Student: Which surface does this minibinder cover on its target, ribosome-binding factor A from Desulforamulus reducens? Here are the sequences.

Target: MSHRPERVAEAIKKEVADLIRNDIKDPRIGFVTITGVEVTRDLSFAKIFISVMGSDAHRQETLSILQKSAGYMRSEIGRRIKLRHAPELIFKLDTSLDHGTRIAEILHEINSQEAKPTHE

Starting binder: SANLLLFVLQKGPDTLTVNASGDLSGYSKEEKKEILRFFKRIAVVLVFREARKMKGLTEEKRKKIISQLRELFKKFRAAAKKGPINITFEIV

Predicted complex (target, then binder):
Amino acid sequence: MSHRPERVAEAIKKEVADLIRNDIKDPRIGFVTITGVEVTRDLSFAKIFISVMGSDAHRQETLSILQKSAGYMRSEIGRRIKLRHAPELIFKLDTSLDHGTRIAEILHEINSQEAKPTHE
Amino acid sequence: SANLLLFVLQKGPDTLTVNASGDLSGYSKEEKKEILRFFKRIAVVLVFREARKMKGLTEEKRKKIISQLRELFKKFRAAAKKGPINITFEIV
């Protein structure tokens, strides 16, 4: 039996990415990452977490643009995923991924190998 | 102009797929370095967050993922020099 909210969340992530890439033509949107999607059990709401490169002002502006397009995206998602009632889309900024001791350690490991001298 | 860069990590049954698309042609060399730094950070965060949810993260898998991320970053750097970004990259 399918795990509907989690499967729907992954499908929404894919379709929102496609819509942002192809349909949301706003030059103010810069570097955007969809970091996660959470869907309520009854499929009424989908929280779409994004990370945006830049100042806090640019992040809020990007959030506003995406939220203003949420109705359009909801309609497209309903058609593409063939949901009887598409969830309402709520965009949120994800600031929790900006900090992490373990992530910093991994980045150091990757960067150390890149910077390792190999010349003689 | 179009979106600068869109990054998404798609979860499959056995793999993670990084999709990065955009066009960096309008940015200076220094701006591209900052974008690469940010790309590296987000890629590490998302890939390892999802890898930990899979069938357990052994040290061998961790080392392979780090190697694959190194390769991904080389591909991104190369694409960024040319401008257009259209990367699909699988992580195990």

Tutor: The binder's first strand pairs with the target's sheet edge around V32 and I34, beside the target helix bearing K13, A17 and R21. The binder's helices cover target F31, T33 and M53, plus the helix carrying I103 through I110. All structures and binding effects here are computed, not measured, and may be mistaken.

Student: After F38M, does the binder hold the target more or less avidly?

Tutor: More avidly, the prediction suggests. In the binder's first helix, F38 rests against target M53, whereas M38 reaches both M53 and F31. A flexible, nonpolar chain may fit between them better than a rigid ring. This variant becomes the running best.

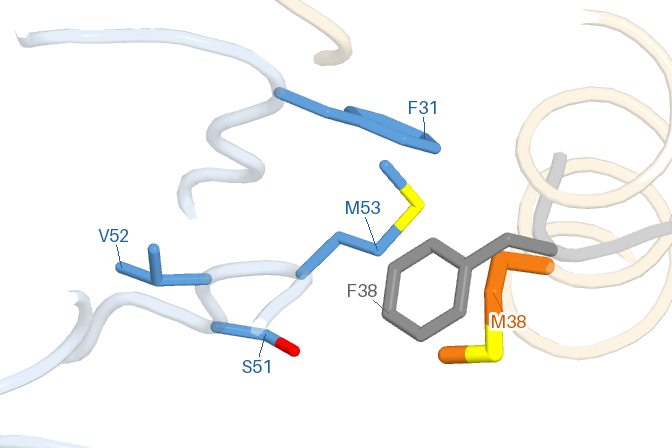
F38M near target F31 and M53, with the old side chain gray, the new one orange and target residues blue. These views use one predicted model apiece and draw its polar contacts as dashes; the discussion ignores those that don't recur across predictions.

Student: Does F39V improve complementarity with the target?

Tutor: No, predicted binding worsens. Binder F39, in the same helix, lies against target F31. Valine keeps that contact but probably covers less of the ring. Binder R41 also loses its hydrogen bond to the backbone of target D98. F39 stays.

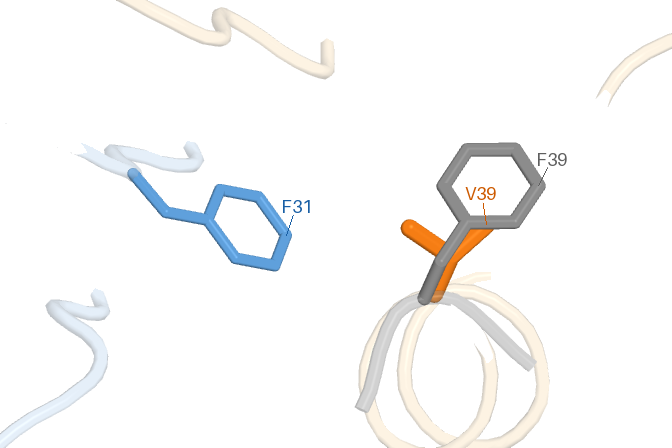
F39V beside target F31.

Student: Suppose F39Q were introduced instead. What would happen to binding?

Tutor: It would likely weaken a great deal. Binder Q39 leaves target F31 and only grazes T33. With valine falling short and polar glutamine faring badly, I infer that this position needs both bulk and a nonpolar surface.

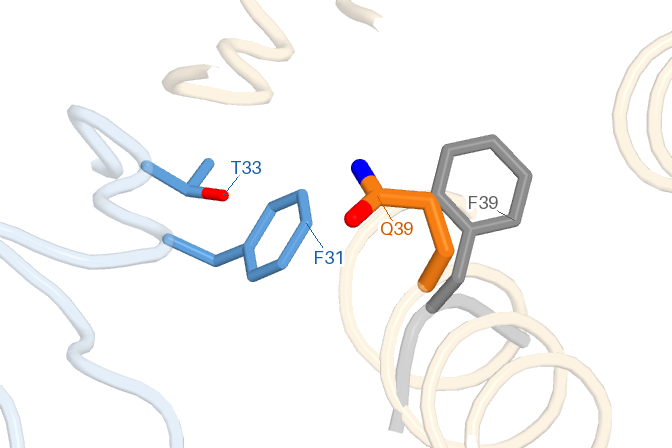
F39Q with target F31 and T33.

Student: Rate L6Y+F7M+I42L: helps, hurts, or neutral?

Tutor: It hurts badly in the prediction. On the binder's first strand, L6 touches target A17, R21 and V32, while Y6 retains only A17. Binder M7 preserves the backbone pairing and adds target F31, and helix residue 42 trades target T33 for F31. Tyrosine may fit poorly, but the mutations arrive together, so none can be singled out. All are dropped.

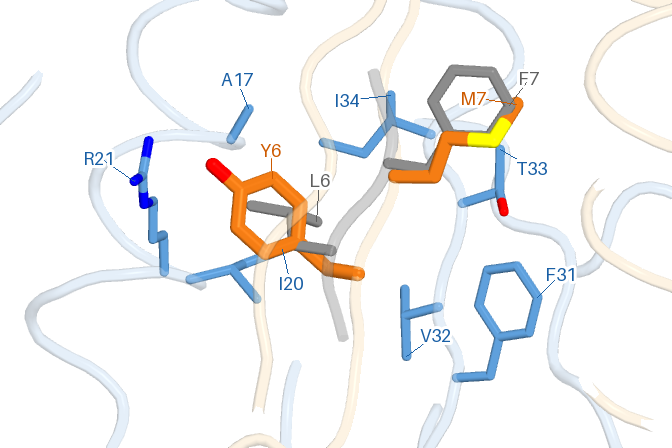
L6Y+F7M near target A17, R21, F31, V32 and T33.

Student: True or false: the I66A variant binds less tightly than the running best.

Tutor: False; predicted binding is roughly equal. In the binder's second helix, I66 leans on target E109 and I110, while alanine merely brushes I110. That packing apparently contributes little. With no gain, I66 stays.

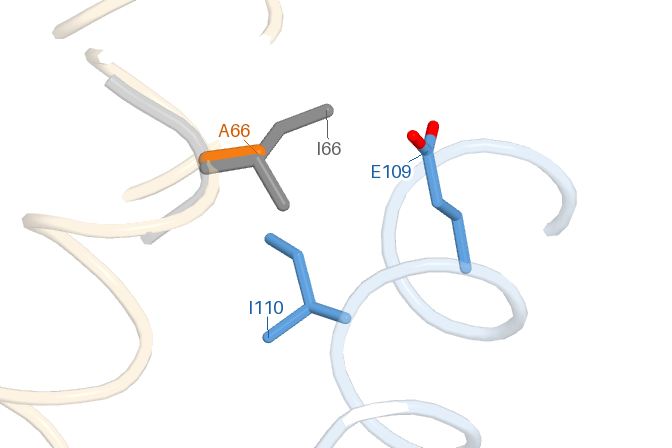
I66A opposite target E109 and I110.

Student: With L5M, is binding more or less avid?

Tutor: Less avid, according to the model. Both residues at this binder strand position touch target F31 and pair with the backbone of G30 and V32, so local contacts don't explain the drop. Farther away, binder R41 loses its bond to target D98, though that need not be the cause. L5 is retained.

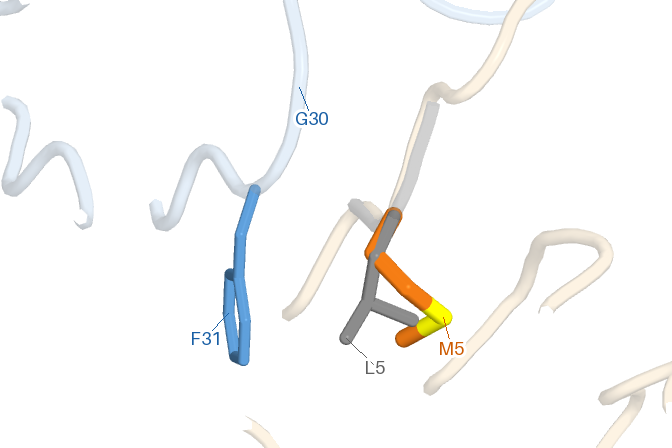
L5M beside target G30 and F31.

Student: Does Q10F make the interface more complementary?

Tutor: Yes, computed binding improves. Binder Q10, far along the first strand, hydrogen-bonds to target E10 and touches K14. F10 bonds to target E10 through its backbone. At the strand's other end, binder S1 and N3 gain backbone bonds to target I24 and G30, while binder L5 leaves G30 and F31.

The strand appears to slide by one residue, so binder L6 takes over pairing with target V32 and I34. The benefit may come from this rearrangement more than from the ring itself. Q10F joins the running best.

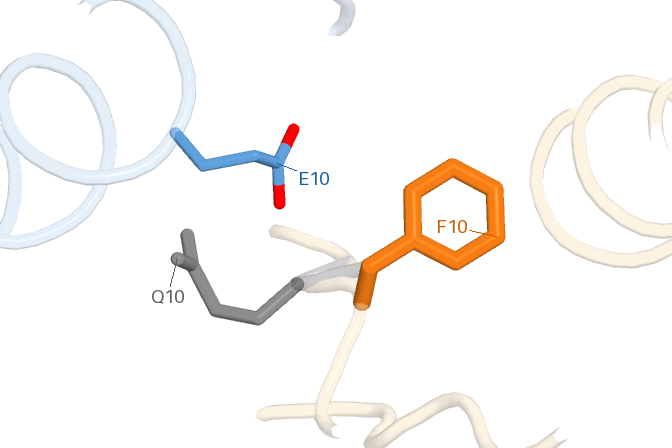
Q10F near target E10, with the old binder laid onto the new pose.

Student: What would happen if P13K were introduced?

Tutor: Probably little change in predicted binding. Neither proline nor lysine in this binder loop makes a lasting target contact. The strand does slip back toward its earlier pairing, with binder L5 regaining target G30 and F31, which cautions against crediting that alignment alone for the previous gain. P13 stays.

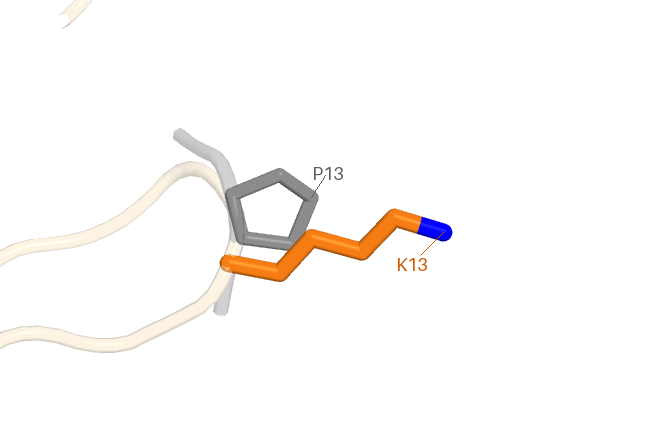
P13K, with no target residue close enough to draw.

Student: How would you rate R52E?

Tutor: Neutral, by prediction. R52, in the binder's first helix, sits near the like-charged target R102, and glutamate turns that into a salt bridge. It sounds attractive, but water may screen these charges enough that the swap matters little. It isn't carried forward.

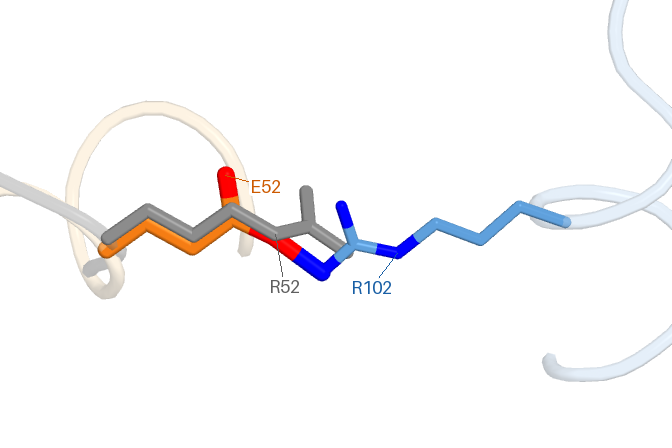
R52E beside target R102.

Student: True or false: L6R binds less tightly than the running best.

Tutor: True, it is predicted to bind far less tightly. Binder L6 now lies against target F31 and T33 while its backbone pairs with V32 and I34. With arginine, the model finds no reliable placement for the binder, so I can't describe new contacts. A long, charged side chain plausibly suits this largely nonpolar site poorly. L6 remains.

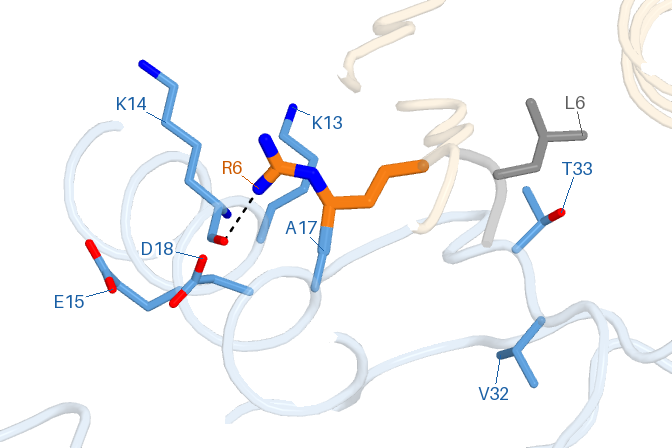
L6R with target K13, K14, A17, V32 and T33.

Student: After R41H, is the target bound more or less avidly?

Tutor: Apparently neither; predicted binding looks unchanged. R41, in the binder's first helix, hydrogen-bonds to the backbone of target L97. Histidine gives that up and settles against target I103, perhaps an even trade. The running best is unaltered.

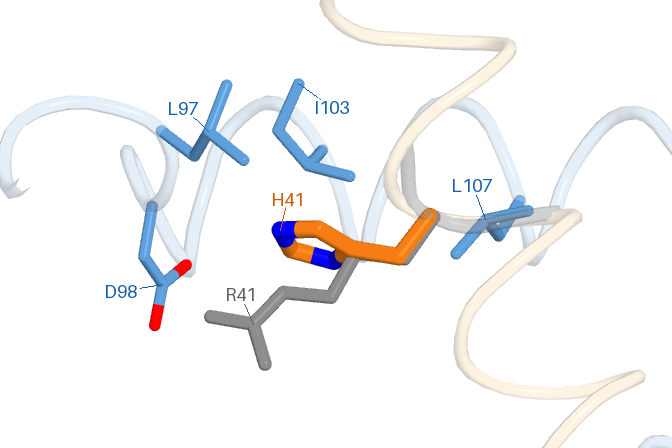
R41H near target L97, D98 and I103.

Student: Does R41H+I42Q+V45A improve complementarity?

Tutor: Yes, modelled binding improves. All three sit in the binder's first helix. Here H41 keeps the bond to target L97's backbone and touches D98 and I103. Binder I42 contacts target F31, T33 and L97; Q42 keeps L97 and hydrogen-bonds to T33 and S51, whose hydroxyl groups suit an amide. Binder A45 touches target L97 and I103 just as valine does.

Since R41H alone is neutral, the gain presumably needs at least one of the others. Glutamine's bonds are a tempting explanation, but no variant isolates them. All three enter the running best.

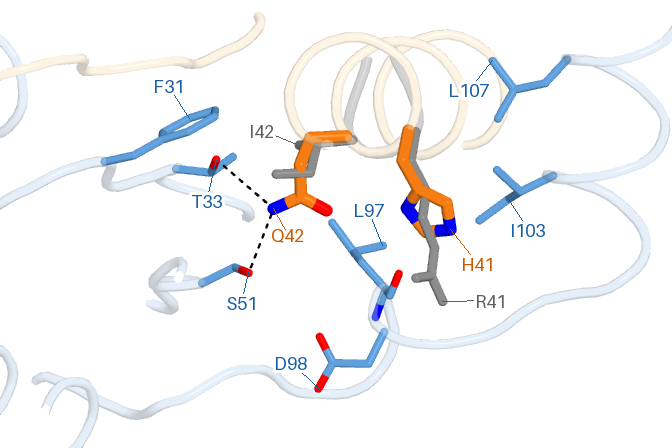
R41H+I42Q with target T33, S51, L97, D98 and I103.

Student: Suppose the binder carried L4P. What then?

Tutor: Binding would probably weaken. L4, early in the binder's first strand, touches target F31 and pairs with the backbone of G30 and V32. P4 contacts target I29 instead, the binder shifts, and its S1 and N3 lose their backbone bonds. Proline has no amide hydrogen to donate, which likely disrupts the pairing. L4 stays.

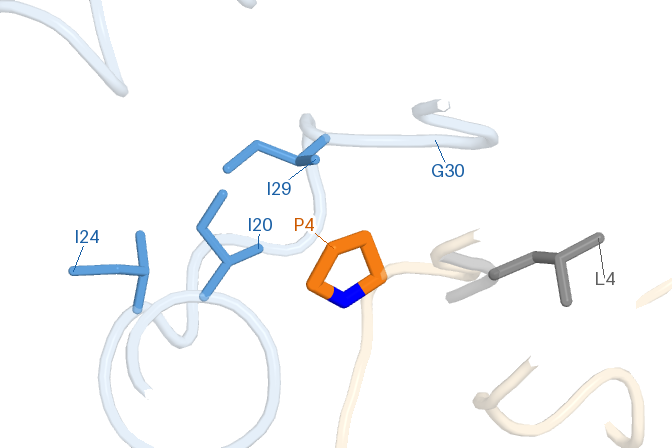
L4P near target I29 and G30, with the old binder laid onto the new pose.

Student: Rate P13K on the current running best: helps, hurts, or neutral?

Tutor: Neutral, as computed. This binder loop position again has no persistent target contact with either residue, so the added charge seems to have nothing to act on. It is left out.

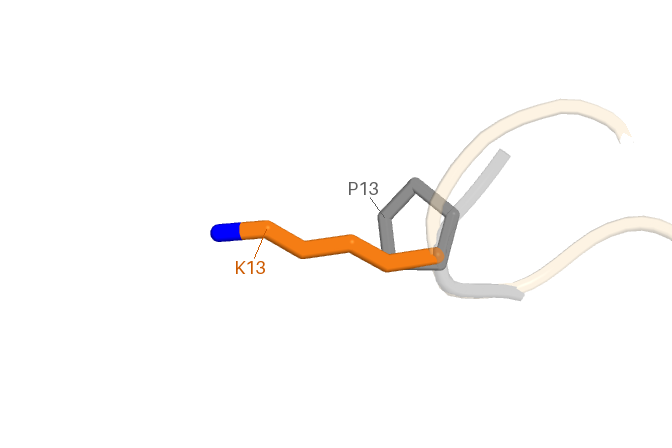
P13K in the updated binder, with no target residue near enough to draw.

Student: True or false: L5P binds less tightly than the running best.

Tutor: True, and the predicted loss is large. Binder L5 now nestles among target A17, V32 and I34. P5 moves over to target F31, with a backbone bond to V32, as the binder repositions and its S1 and N3 lose their bonds. Proline probably both distorts the strand and gives up leucine's snug fit. L5 is kept.

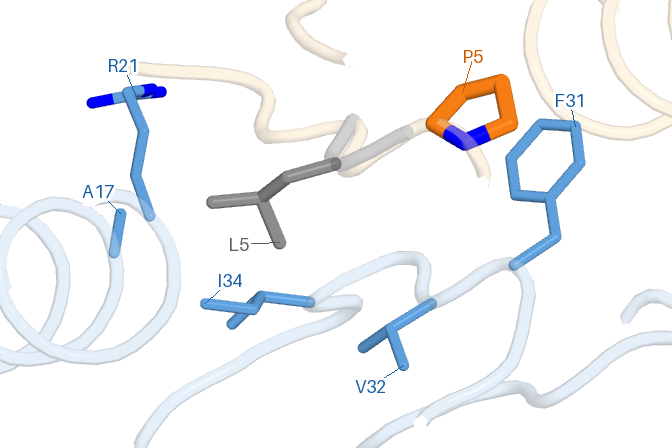
L5P with target A17, F31, V32 and I34.

Student: After L6R+F7L+P13K, is binding more or less avid?

Tutor: Far less avid, the model indicates. Binder R6 abandons the target's sheet edge for I20 and R21. Binder F7 lies against target K13 and A17, but L7 pairs with V32 instead, and the whole binder shifts. Loop position 13 still makes no steady contact. L6R is the main suspect, given its earlier result alone, though F7L may contribute. None is kept.

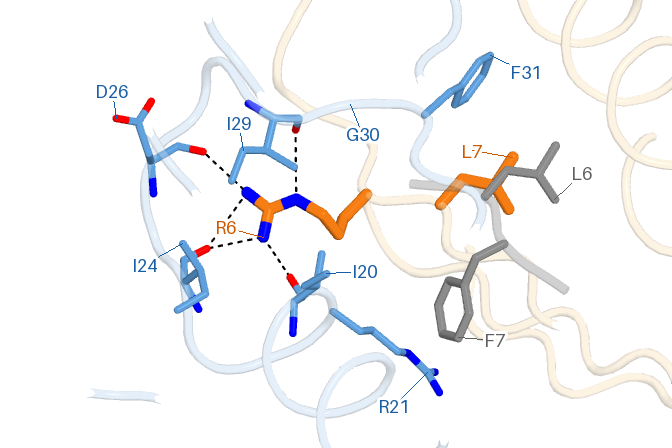
L6R+F7L near target I20, R21 and F31, with the old binder laid onto the new pose.

Student: Does F39H+R49K+I66M give better complementarity?

Tutor: No, predicted binding worsens sharply. Binder H39 loses target F31 and scarcely reaches T33, much like glutamine. In the same helix, R49 hydrogen-bonds to the backbone of target T35, while K49 finds no stable partner. Binder M66 keeps isoleucine's contacts with target E109 and I110. The binder also moves. I suspect the first two mutations, but their shares can't be separated, and the set is dropped.

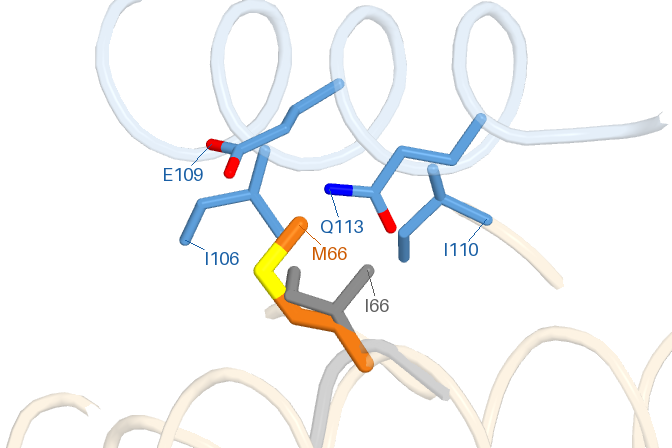
I66M near target I106, E109, I110 and Q113.

Student: Which design comes out best overall?

Tutor: The one carrying F38M+Q10F+R41H+I42Q+V45A. It is predicted to bind far better than the starting binder, with a confidently modelled interface.

Its sequence: SANLLLFVLFKGPDTLTVNASGDLSGYSKEEKKEILRMFKHQAVALVFREARKMKGLTEEKRKKIISQLRELFKKFRAAAKKGPINITFEIV

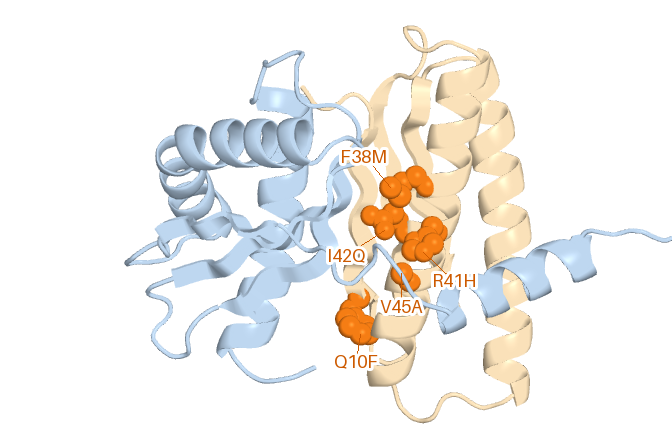
The whole final complex, with the target pale blue, the binder pale orange and side chains that differ from the start as orange spheres.

Student: So what does this target want from a binder?

Tutor: The predictions favor a regular strand paired with target G30, V32 and I34, with leucines at binder positions 4, 5 and 6 and phenylalanine preferred over glutamine at 10. They also favor nonpolar cover for target F31 and M53, from flexible M38 and bulky F39 in the binder's helix.

Further along, binder H41, Q42 and A45 are favored as a set, pairing an amide with target T33 and S51 while keeping contact with L97 and I103. Binder R49 seems worth preserving, though it is never changed alone. Binder V44, F48, L69 and F73 supply nonpolar contacts to the target helix bearing I106 and I110, but remain untested. The substitutions tried singly at binder positions 13, 52 and 66 matter little.

What the predictions disfavor in the binder is proline at 4 or 5, methionine at 5 in the earlier strand alignment, arginine at 6, and a small or polar side chain at 39.